The starting design was a 124-residue nanobody modelled against the bacterial enzyme KdsC, 3-deoxy-D-manno-octulosonate 8-phosphate phosphatase, with all three of its CDR loops touching the target.

Target sequence: MITEKLKKIKLVITDIDGVLTDGLLHYDANGEAIKSFHVRDGLGIRMLIESGIQVAVLSGRDSSILRKRIADLKISHFILGKLEKESACFQLMQQNNVAAEETAYIGDDSVDLPAFAVCGLSFTVADAPQYVKTCADYVLQLGGGKGAFREMSDMILEAQGKSEVYATAKGFLKTVEKMTQ

Starting design: EVQLLESGGGEVQPGGSLRLSCAASGFPFRYQSMSWYRQAPGKQREWVSYIKYSGITDYAESVKGRFTISRDNAKNTLYLQMSSLRAEDTAVYYCAKETLVRTSGYEDVELAVWGQGTLVTVKP

Folding the sequences together gives this model.
Amino acid sequence: MITEKLKKIKLVITDIDGVLTDGLLHYDANGEAIKSFHVRDGLGIRMLIESGIQVAVLSGRDSSILRKRIADLKISHFILGKLEKESACFQLMQQNNVAAEETAYIGDDSVDLPAFAVCGLSFTVADAPQYVKTCADYVLQLGGGKGAFREMSDMILEAQGKSEVYATAKGFLKTVEKMTQ
Amino acid sequence: EVQLLESGGGEVQPGGSLRLSCAASGFPFRYQSMSWYRQAPGKQREWVSYIKYSGITDYAESVKGRFTISRDNAKNTLYLQMSSLRAEDTAVYYCAKETLVRTSGYEDVELAVWGQGTLVTVKP
Repeated sequence: MITEKLKKIKLVITDIDGVLTDGLLHYDANGEAIKSFHVRDGLGIRMLIESGIQVAVLSGRDSSILRKRIADLKISHFILGKLEKESACFQLMQQNNVAAEETAYIGDDSVDLPAFAVCGLSFTVADAPQYVKTCADYVLQLGGGKGAFREMSDMILEAQGKSEVYATAKGFLKTVEKMTQ
Repeated sequence: EVQLLESGGGEVQPGGSLRLSCAASGFPFRYQSMSWYRQAPGKQREWVSYIKYSGITDYAESVKGRFTISRDNAKNTLYLQMSSLRAEDTAVYYCAKETLVRTSGYEDVELAVWGQGTLVTVKP
């Protein structure tokens, strides 16, 4: 069942805080100063993109820190500063010419529930609240900012027969060559 | 408390139709993927269909084209319209809400709430 849904995925939409980060906000007197991202999640994003699976960011926050990370990972599609996620998911699907059944979403909190409802496959992280977990299709073993995105991206690539991009030295080196071009 | 209550089962002749209902309460029904399962006498429970709020549906091959899943989010109700019924469709039908959870042992465990079921009997 889940394997058949994973095979259909052409777009992954990800939340940021509590998914790519551990959910902590690091403030100084001028506002949020630092975000901490997991390196394995970054590589997971790049491997999806290089394998022909689109990645988009959907966040209720907008910051120069986040925009820098998006640019560094070469993510072309994003909606920032938007709390209403149902319509944002449809907008991202339209921009990417994909159907809802071809879209996966990963989130960690109540704001993500409307996105879970409209995307073909929904994931949450191990440290999400229980009421979020019961609404997701799949609860990952790893927590936000601890490699959960990478756990999901490896599942998608494996189901699509593309695991060589991360599981063999030869396949990985071919993928790295694409990233530098 | 989460509750699922199926109804609409009964006896029907081959080729007939039935509509099953599942009344849901105790959770935010709108945000849940909902499923139908069935269990024939002496057999394991098998998946029949699911539906998401967005209208995404899927069906087991054995029922594709004959069964239609739908939902009424205003009434917190899940439906299964069954047509062209066959003797092998005889089973107890269950609605469910479910989530898969990966354990530290890399096993997927289903967390599910089930209804009590409603019996559908298709005469031979």

Residues are numbered sequentially along each chain, not by an antibody scheme. The binder's CDR3 ran alongside the target loop from Asp137 to Gln141, joined to it by backbone hydrogen bonds. CDR1 and CDR2 covered the target surface from Leu113 to Gly120, and CDR2 also reached the target's N-terminus.

All structures and outcomes here were computed rather than measured, with each mutation's effect inferred from how a structure prediction rated the interface. Each design was built on, and compared with, the best one so far, called the template.

## Design 1: Leu100

Mutating leucine 100 to lysine in CDR3 had a strongly negative predicted effect. Leu100 had rested against target Ile2 and Tyr138 while its backbone bonded to target Asp137 and Val139. The mutant could not be placed reliably, but a charged amine probably suited this nonpolar patch poorly.

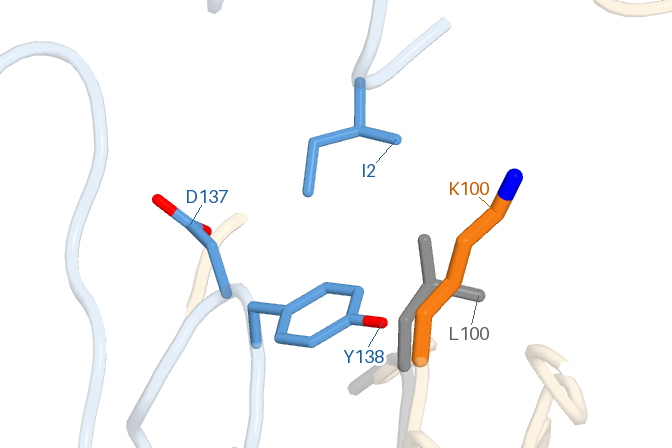
Leucine 100 to lysine, with the old side chain gray, the new one orange, and target Ile2, Asp137 and Tyr138 blue. These views use one predicted model apiece and draw its polar contacts as dashes; only those that persist from model to model count as bonds in the text.

## Design 2: Thr103

With threonine 103 changed to histidine, the modelled interface deteriorated sharply. This CDR3 residue had only grazed target Gln141, and the mutant gave no dependable binding arrangement. So marginal a contact did not explain so large a loss.

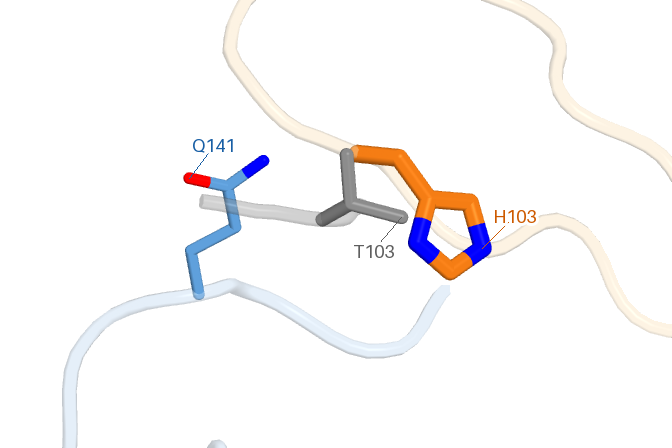
Threonine 103 to histidine, beside target Gln141.

## Design 3: Thr103

A mutation of threonine 103 to isoleucine was predicted to destabilize the complex severely. Isoleucine kept threonine's branched shape but lacked its hydroxyl, and the binder's placement became uncertain. A small polar residue may have mattered to the loop itself, beyond its faint contact with target Gln141.

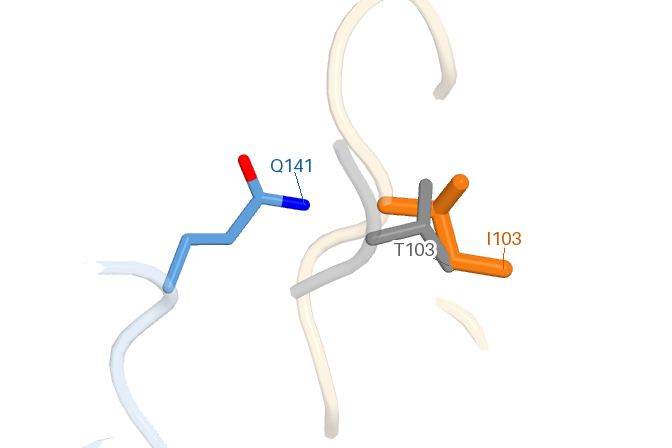
Threonine 103 to isoleucine, beside target Gln141.

## Design 4: Leu100

Changing leucine 100 to phenylalanine made the modelled interface deteriorate greatly, leaving no trustworthy pose. Unlike lysine, phenylalanine preserved the position's hydrophobic character. The space beside target Ile2 and Tyr138 therefore seemed to select for shape too, favoring a branched aliphatic chain over a broad, flat ring.

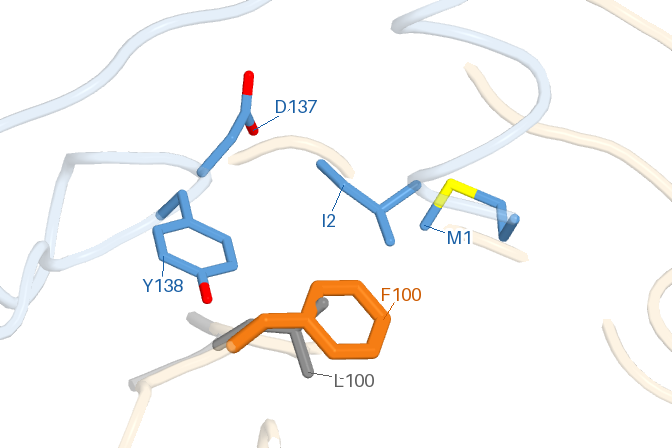
Leucine 100 to phenylalanine, with target Met1, Ile2, Asp137 and Tyr138.

## Design 5: Gln32

For glutamine 32 to asparagine in CDR1, the predicted effect was positive. Gln32 had formed a hydrogen bond to the backbone of target Thr134. Asn32, one methylene shorter, instead lay against target Cys135, and binder Tyr31 gained a contact with the same cysteine. Closer packing apparently outweighed the lost bond. This design became the template.

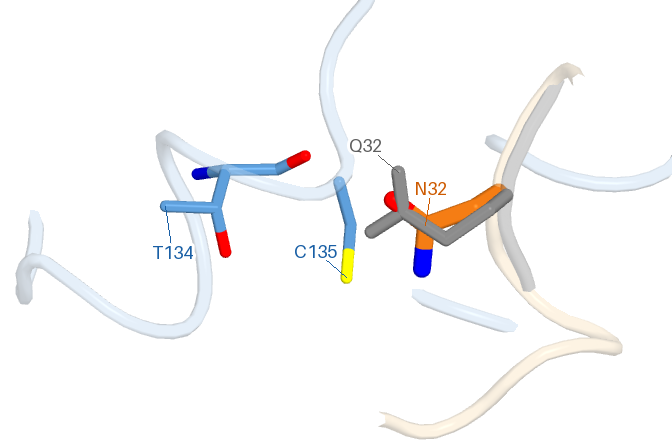
Glutamine 32 to asparagine, with target Thr134 and Cys135.

## Design 6: Arg102

The CDR3 mutation arginine 102 to phenylalanine was predicted to be strongly destabilizing. Arg102 had stretched across target Tyr138, Gln141 and Met155, forming a hydrogen bond to Tyr138 and a salt bridge to Glu151, while its backbone paired with target Val139. The mutant's contacts were uncertain, but phenylalanine could supply neither polar side-chain interaction, a likely cause of the loss.

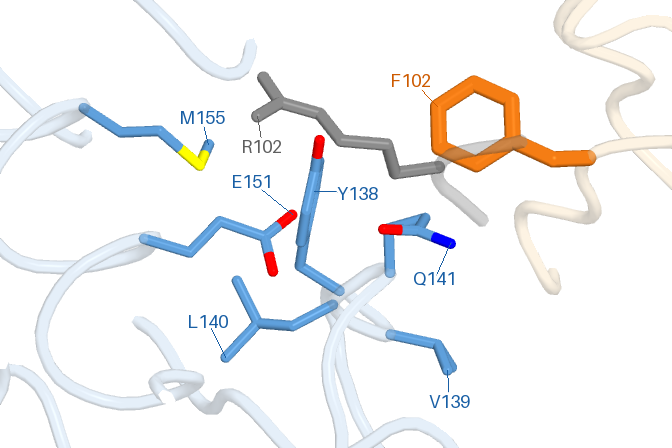
Arginine 102 to phenylalanine, overlaid on the earlier design's pose, with target Tyr138, Gln141, Glu151 and Met155.

## Design 7: Ile56

In CDR2, isoleucine 56 to arginine had a large negative predicted effect. Ile56 had leaned on target Ala100 and Glu101. Although arginine could in principle pair with that glutamate, no convincing complex emerged. Compact nonpolar packing may have been worth more here than a complementary charge on a long, flexible chain.

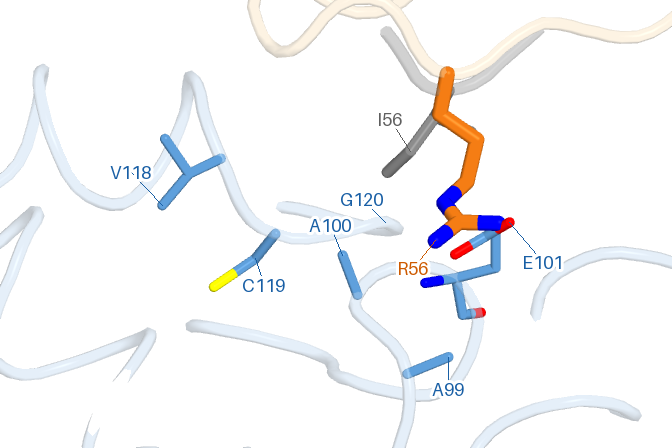
Isoleucine 56 to arginine, overlaid on the earlier design's pose, near target Ala100, Glu101 and Val118.

## Design 8: Tyr53 and Thr99

Tyrosine 53 to phenylalanine was combined with threonine 99 to phenylalanine, and the modelled interface deteriorated badly. In the template, Tyr53 of CDR2 touched target Ala117, and Thr99 of CDR3 hydrogen-bonded to the target backbone at Lys133 and Ala136. Replacing that small polar residue with a ring was the more drastic change, but without a reliable pose or separate mutants, neither mutation could be singled out.

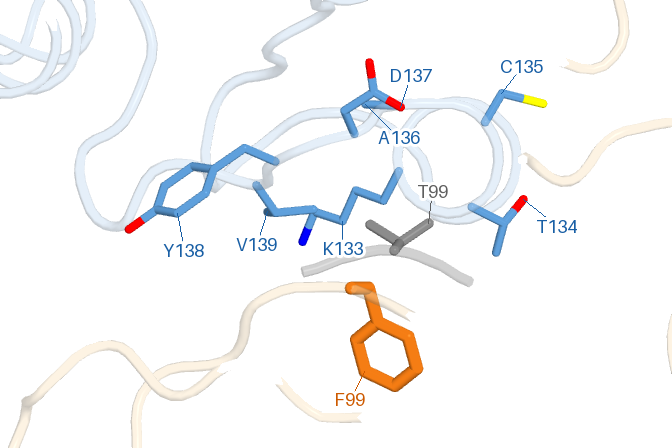
Threonine 99 to phenylalanine, along the target stretch from Lys133 to Val139.

## Design 9: Ser33

Mutation of serine 33 to lysine in CDR1 was predicted to stabilize the complex. The serine's hydrogen bond to target Asp137 gave way to a salt bridge, so binder Lys33 and Lys52 both engaged that carboxylate. The added attraction presumably compensated for Lys52 losing its packing against target Cys119 and Gly120. The template now carried Asn32 and Lys33.

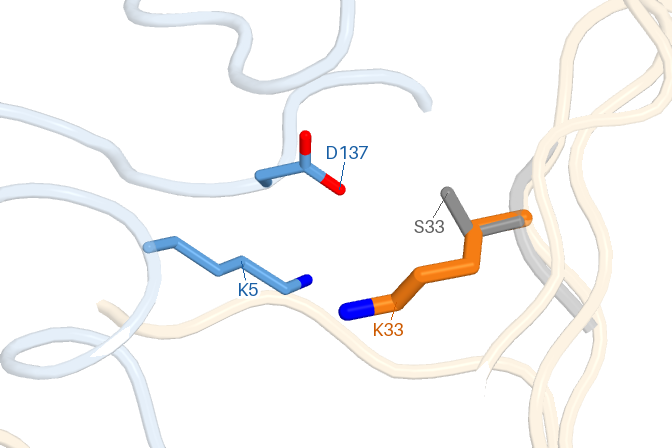
Serine 33 to lysine, with target Lys5 and Asp137.

## Design 10: Ser104

The predicted effect of serine 104 to glycine was strongly negative. Ser104 in CDR3 had merely brushed target Gln141, which did not account for the loss of a well-defined pose. Glycine permits many more backbone conformations and might have loosened the loop.

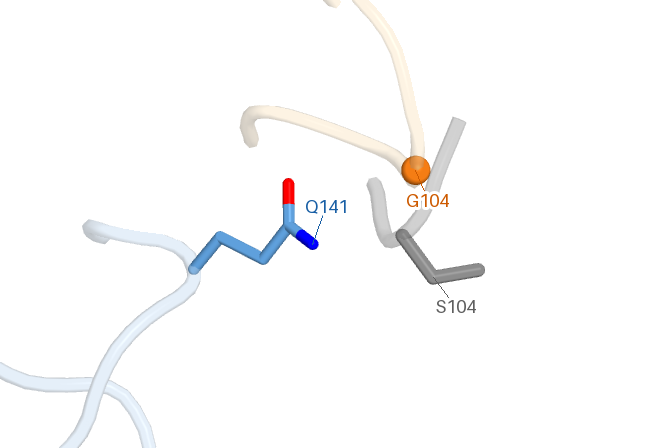
Serine 104 to glycine, near target Gln141.

## Design 11: Tyr31 and Tyr50

Together, tyrosine 31 to serine and tyrosine 50 to phenylalanine were predicted to destabilize the complex greatly. Tyr31 in CDR1 had covered target Leu113 and Pro114, while Tyr50 in CDR2 lay against target Lys5. One mutation removed a ring from a hydrophobic patch and the other removed a hydroxyl. Either could have contributed, and the mutant's placement was too uncertain to tell.

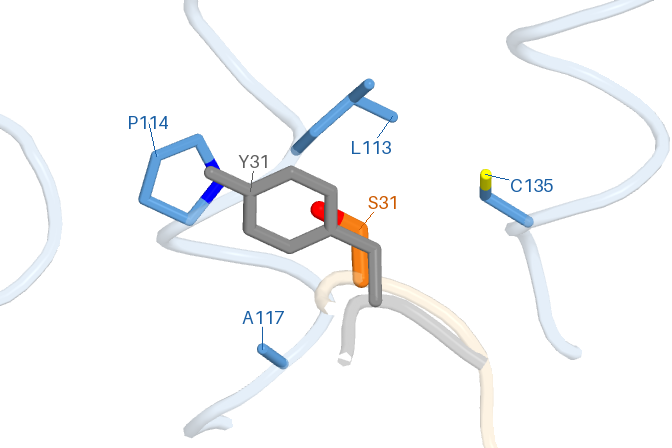
Tyrosine 31 to serine, with target Leu113, Pro114, Ala117 and Cys135.

## Design 12: Tyr31 and Asp58

When tyrosine 31 to phenylalanine was paired with aspartate 58 to glutamate, the modelled interface deteriorated. Phe31 still covered target Leu113 and Pro114 and also touched Cys135. In CDR2, where Asp58 had lacked a steady partner, Glu58 formed a salt bridge with target Lys8. Binder Thr99, however, lost its hydrogen bond to the backbone of target Lys133. These mixed changes did not clearly explain the decline.

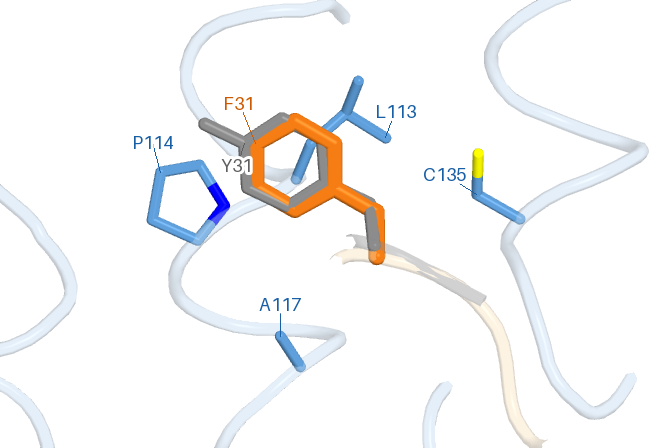
Tyrosine 31 to phenylalanine, with target Leu113, Pro114, Ala117 and Cys135.

## Design 13: Tyr50 and Leu100

Combining tyrosine 50 to tryptophan with leucine 100 to phenylalanine gave a strongly negative predicted effect. Trp50 retained the contact with target Lys5. Phe100 kept its backbone bonds and its packing against target Tyr138, but no longer met target Ile2, and binder Thr99 lost its bond to target Lys133. Since Phe100 alone had been damaging in an earlier template, it was the likelier cause.

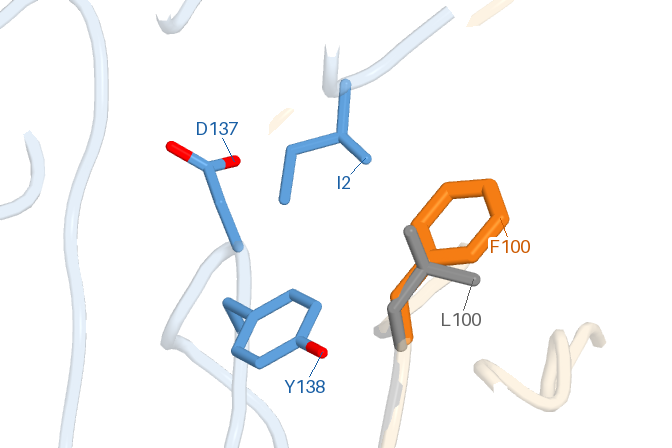
Leucine 100 to phenylalanine, with target Ile2, Asp137 and Tyr138.

## Design 14: Tyr31 and Glu110

Tyrosine 31 to phenylalanine, this time with glutamate 110 to proline, was predicted to be severely destabilizing. Tyr31 had sat on target Leu113 and Pro114, whereas Glu110 had no consistent target contact. No reliable pose remained. Proline may have distorted CDR3, although the missing tyrosine hydroxyl could also have mattered.

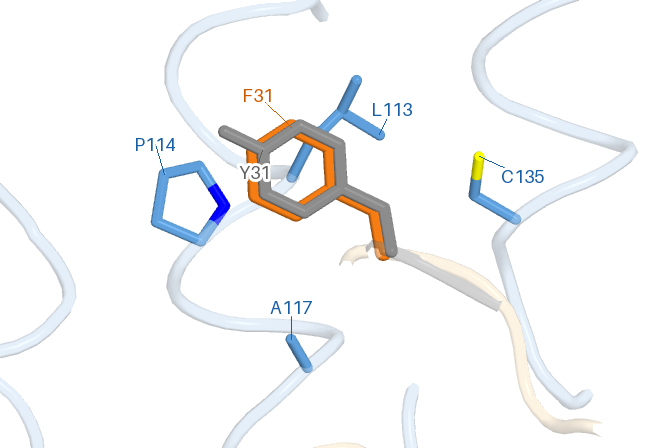
Tyrosine 31 to phenylalanine, beside target Leu113, Pro114, Ala117 and Cys135.

## Design 15: Asp58 and Glu98

With aspartate 58 changed to glutamate and glutamate 98 to valine, the modelled interface improved. Glu58, one methylene longer than aspartate, again formed a salt bridge to target Lys8. In CDR3, Val98 only skimmed target Ala136, as Glu98 had. The gain could have come from the bridge, the removal of a charge at position 98, or both; Design 12 had shown that the bridge did not guarantee improvement. Both mutations entered the template.

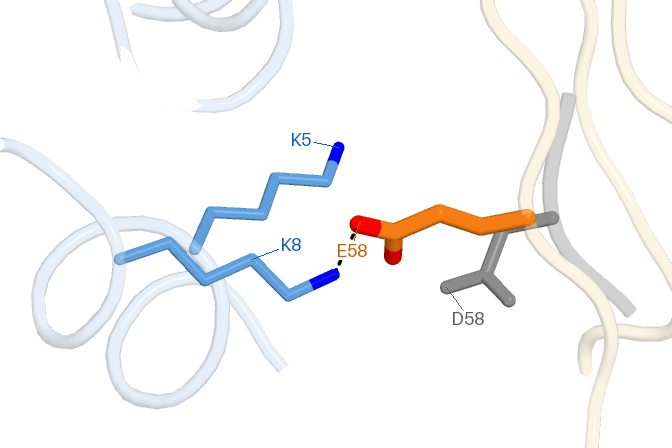
Aspartate 58 to glutamate, with target Lys5 and Lys8.

## Design 16: Tyr50 and Asp108

For tyrosine 50 to glutamate together with aspartate 108 to methionine, the predicted effect was large and negative. Tyr50 had packed against target Lys5, and Asp108 in CDR3 had both touched and hydrogen-bonded to target Tyr138. The mutant had no dependable pose. Loss of the aromatic surface, the hydrogen-bonding carboxylate, or both may have been responsible.

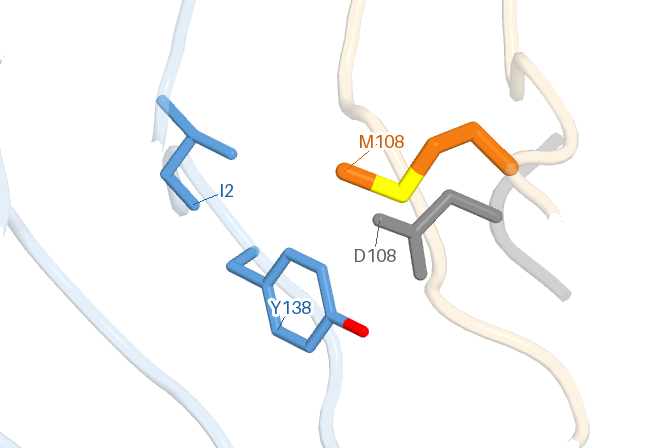
Aspartate 108 to methionine, with target Ile2 and Tyr138.

## The final design and its interface

Design 15 was the best overall, with a confidently predicted interface that was greatly improved over the start. It carried glutamine 32 to asparagine, serine 33 to lysine, aspartate 58 to glutamate and glutamate 98 to valine.

Final design: EVQLLESGGGEVQPGGSLRLSCAASGFPFRYNKMSWYRQAPGKQREWVSYIKYSGITEYAESVKGRFTISRDNAKNTLYLQMSSLRAEDTAVYYCAKVTLVRTSGYEDVELAVWGQGTLVTVKP

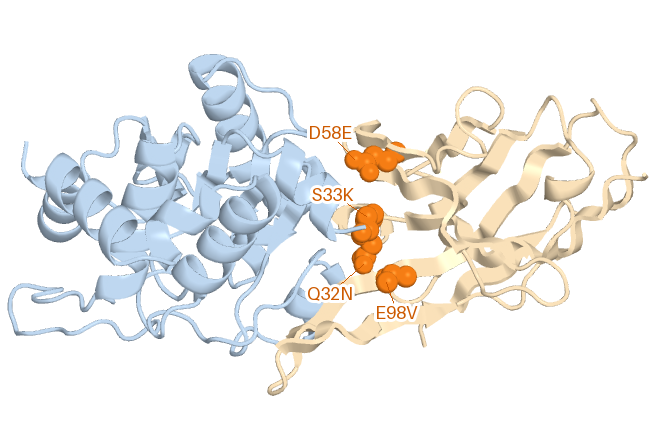
The final complex, with the target pale blue, the binder pale orange and side chains that differ from the start as orange spheres.

The predictions favored a binder that preserved CDR3's backbone pairing with target Asp137 and Val139. Around that pairing, they favored leucine at binder position 100 against target Ile2 and Tyr138, and arginine at 102 reaching target Glu151. Binder Thr99 and Asp108 supplied further hydrogen bonds, although neither was mutated alone.

The gains traceable to single mutations lay in CDR1: a short amide at 32 against target Cys135, and a positive charge at 33 beside target Asp137, tolerated despite the nearby target Lys5. The favored interface also kept binder Lys52 on that aspartate, compact Ile56 against target Ala100 and Glu101, and tyrosines at 31, 50 and 53 as packing surfaces. Glutamate at 58, facing target Lys8, was favored in combination with valine at 98.

The predictions disfavored lysine or phenylalanine at 100, phenylalanine at 102 and arginine at 56. They also favored leaving the small polar Thr103 and Ser104 alone, since every substitution tried there was costly even though these binder residues scarcely met the target.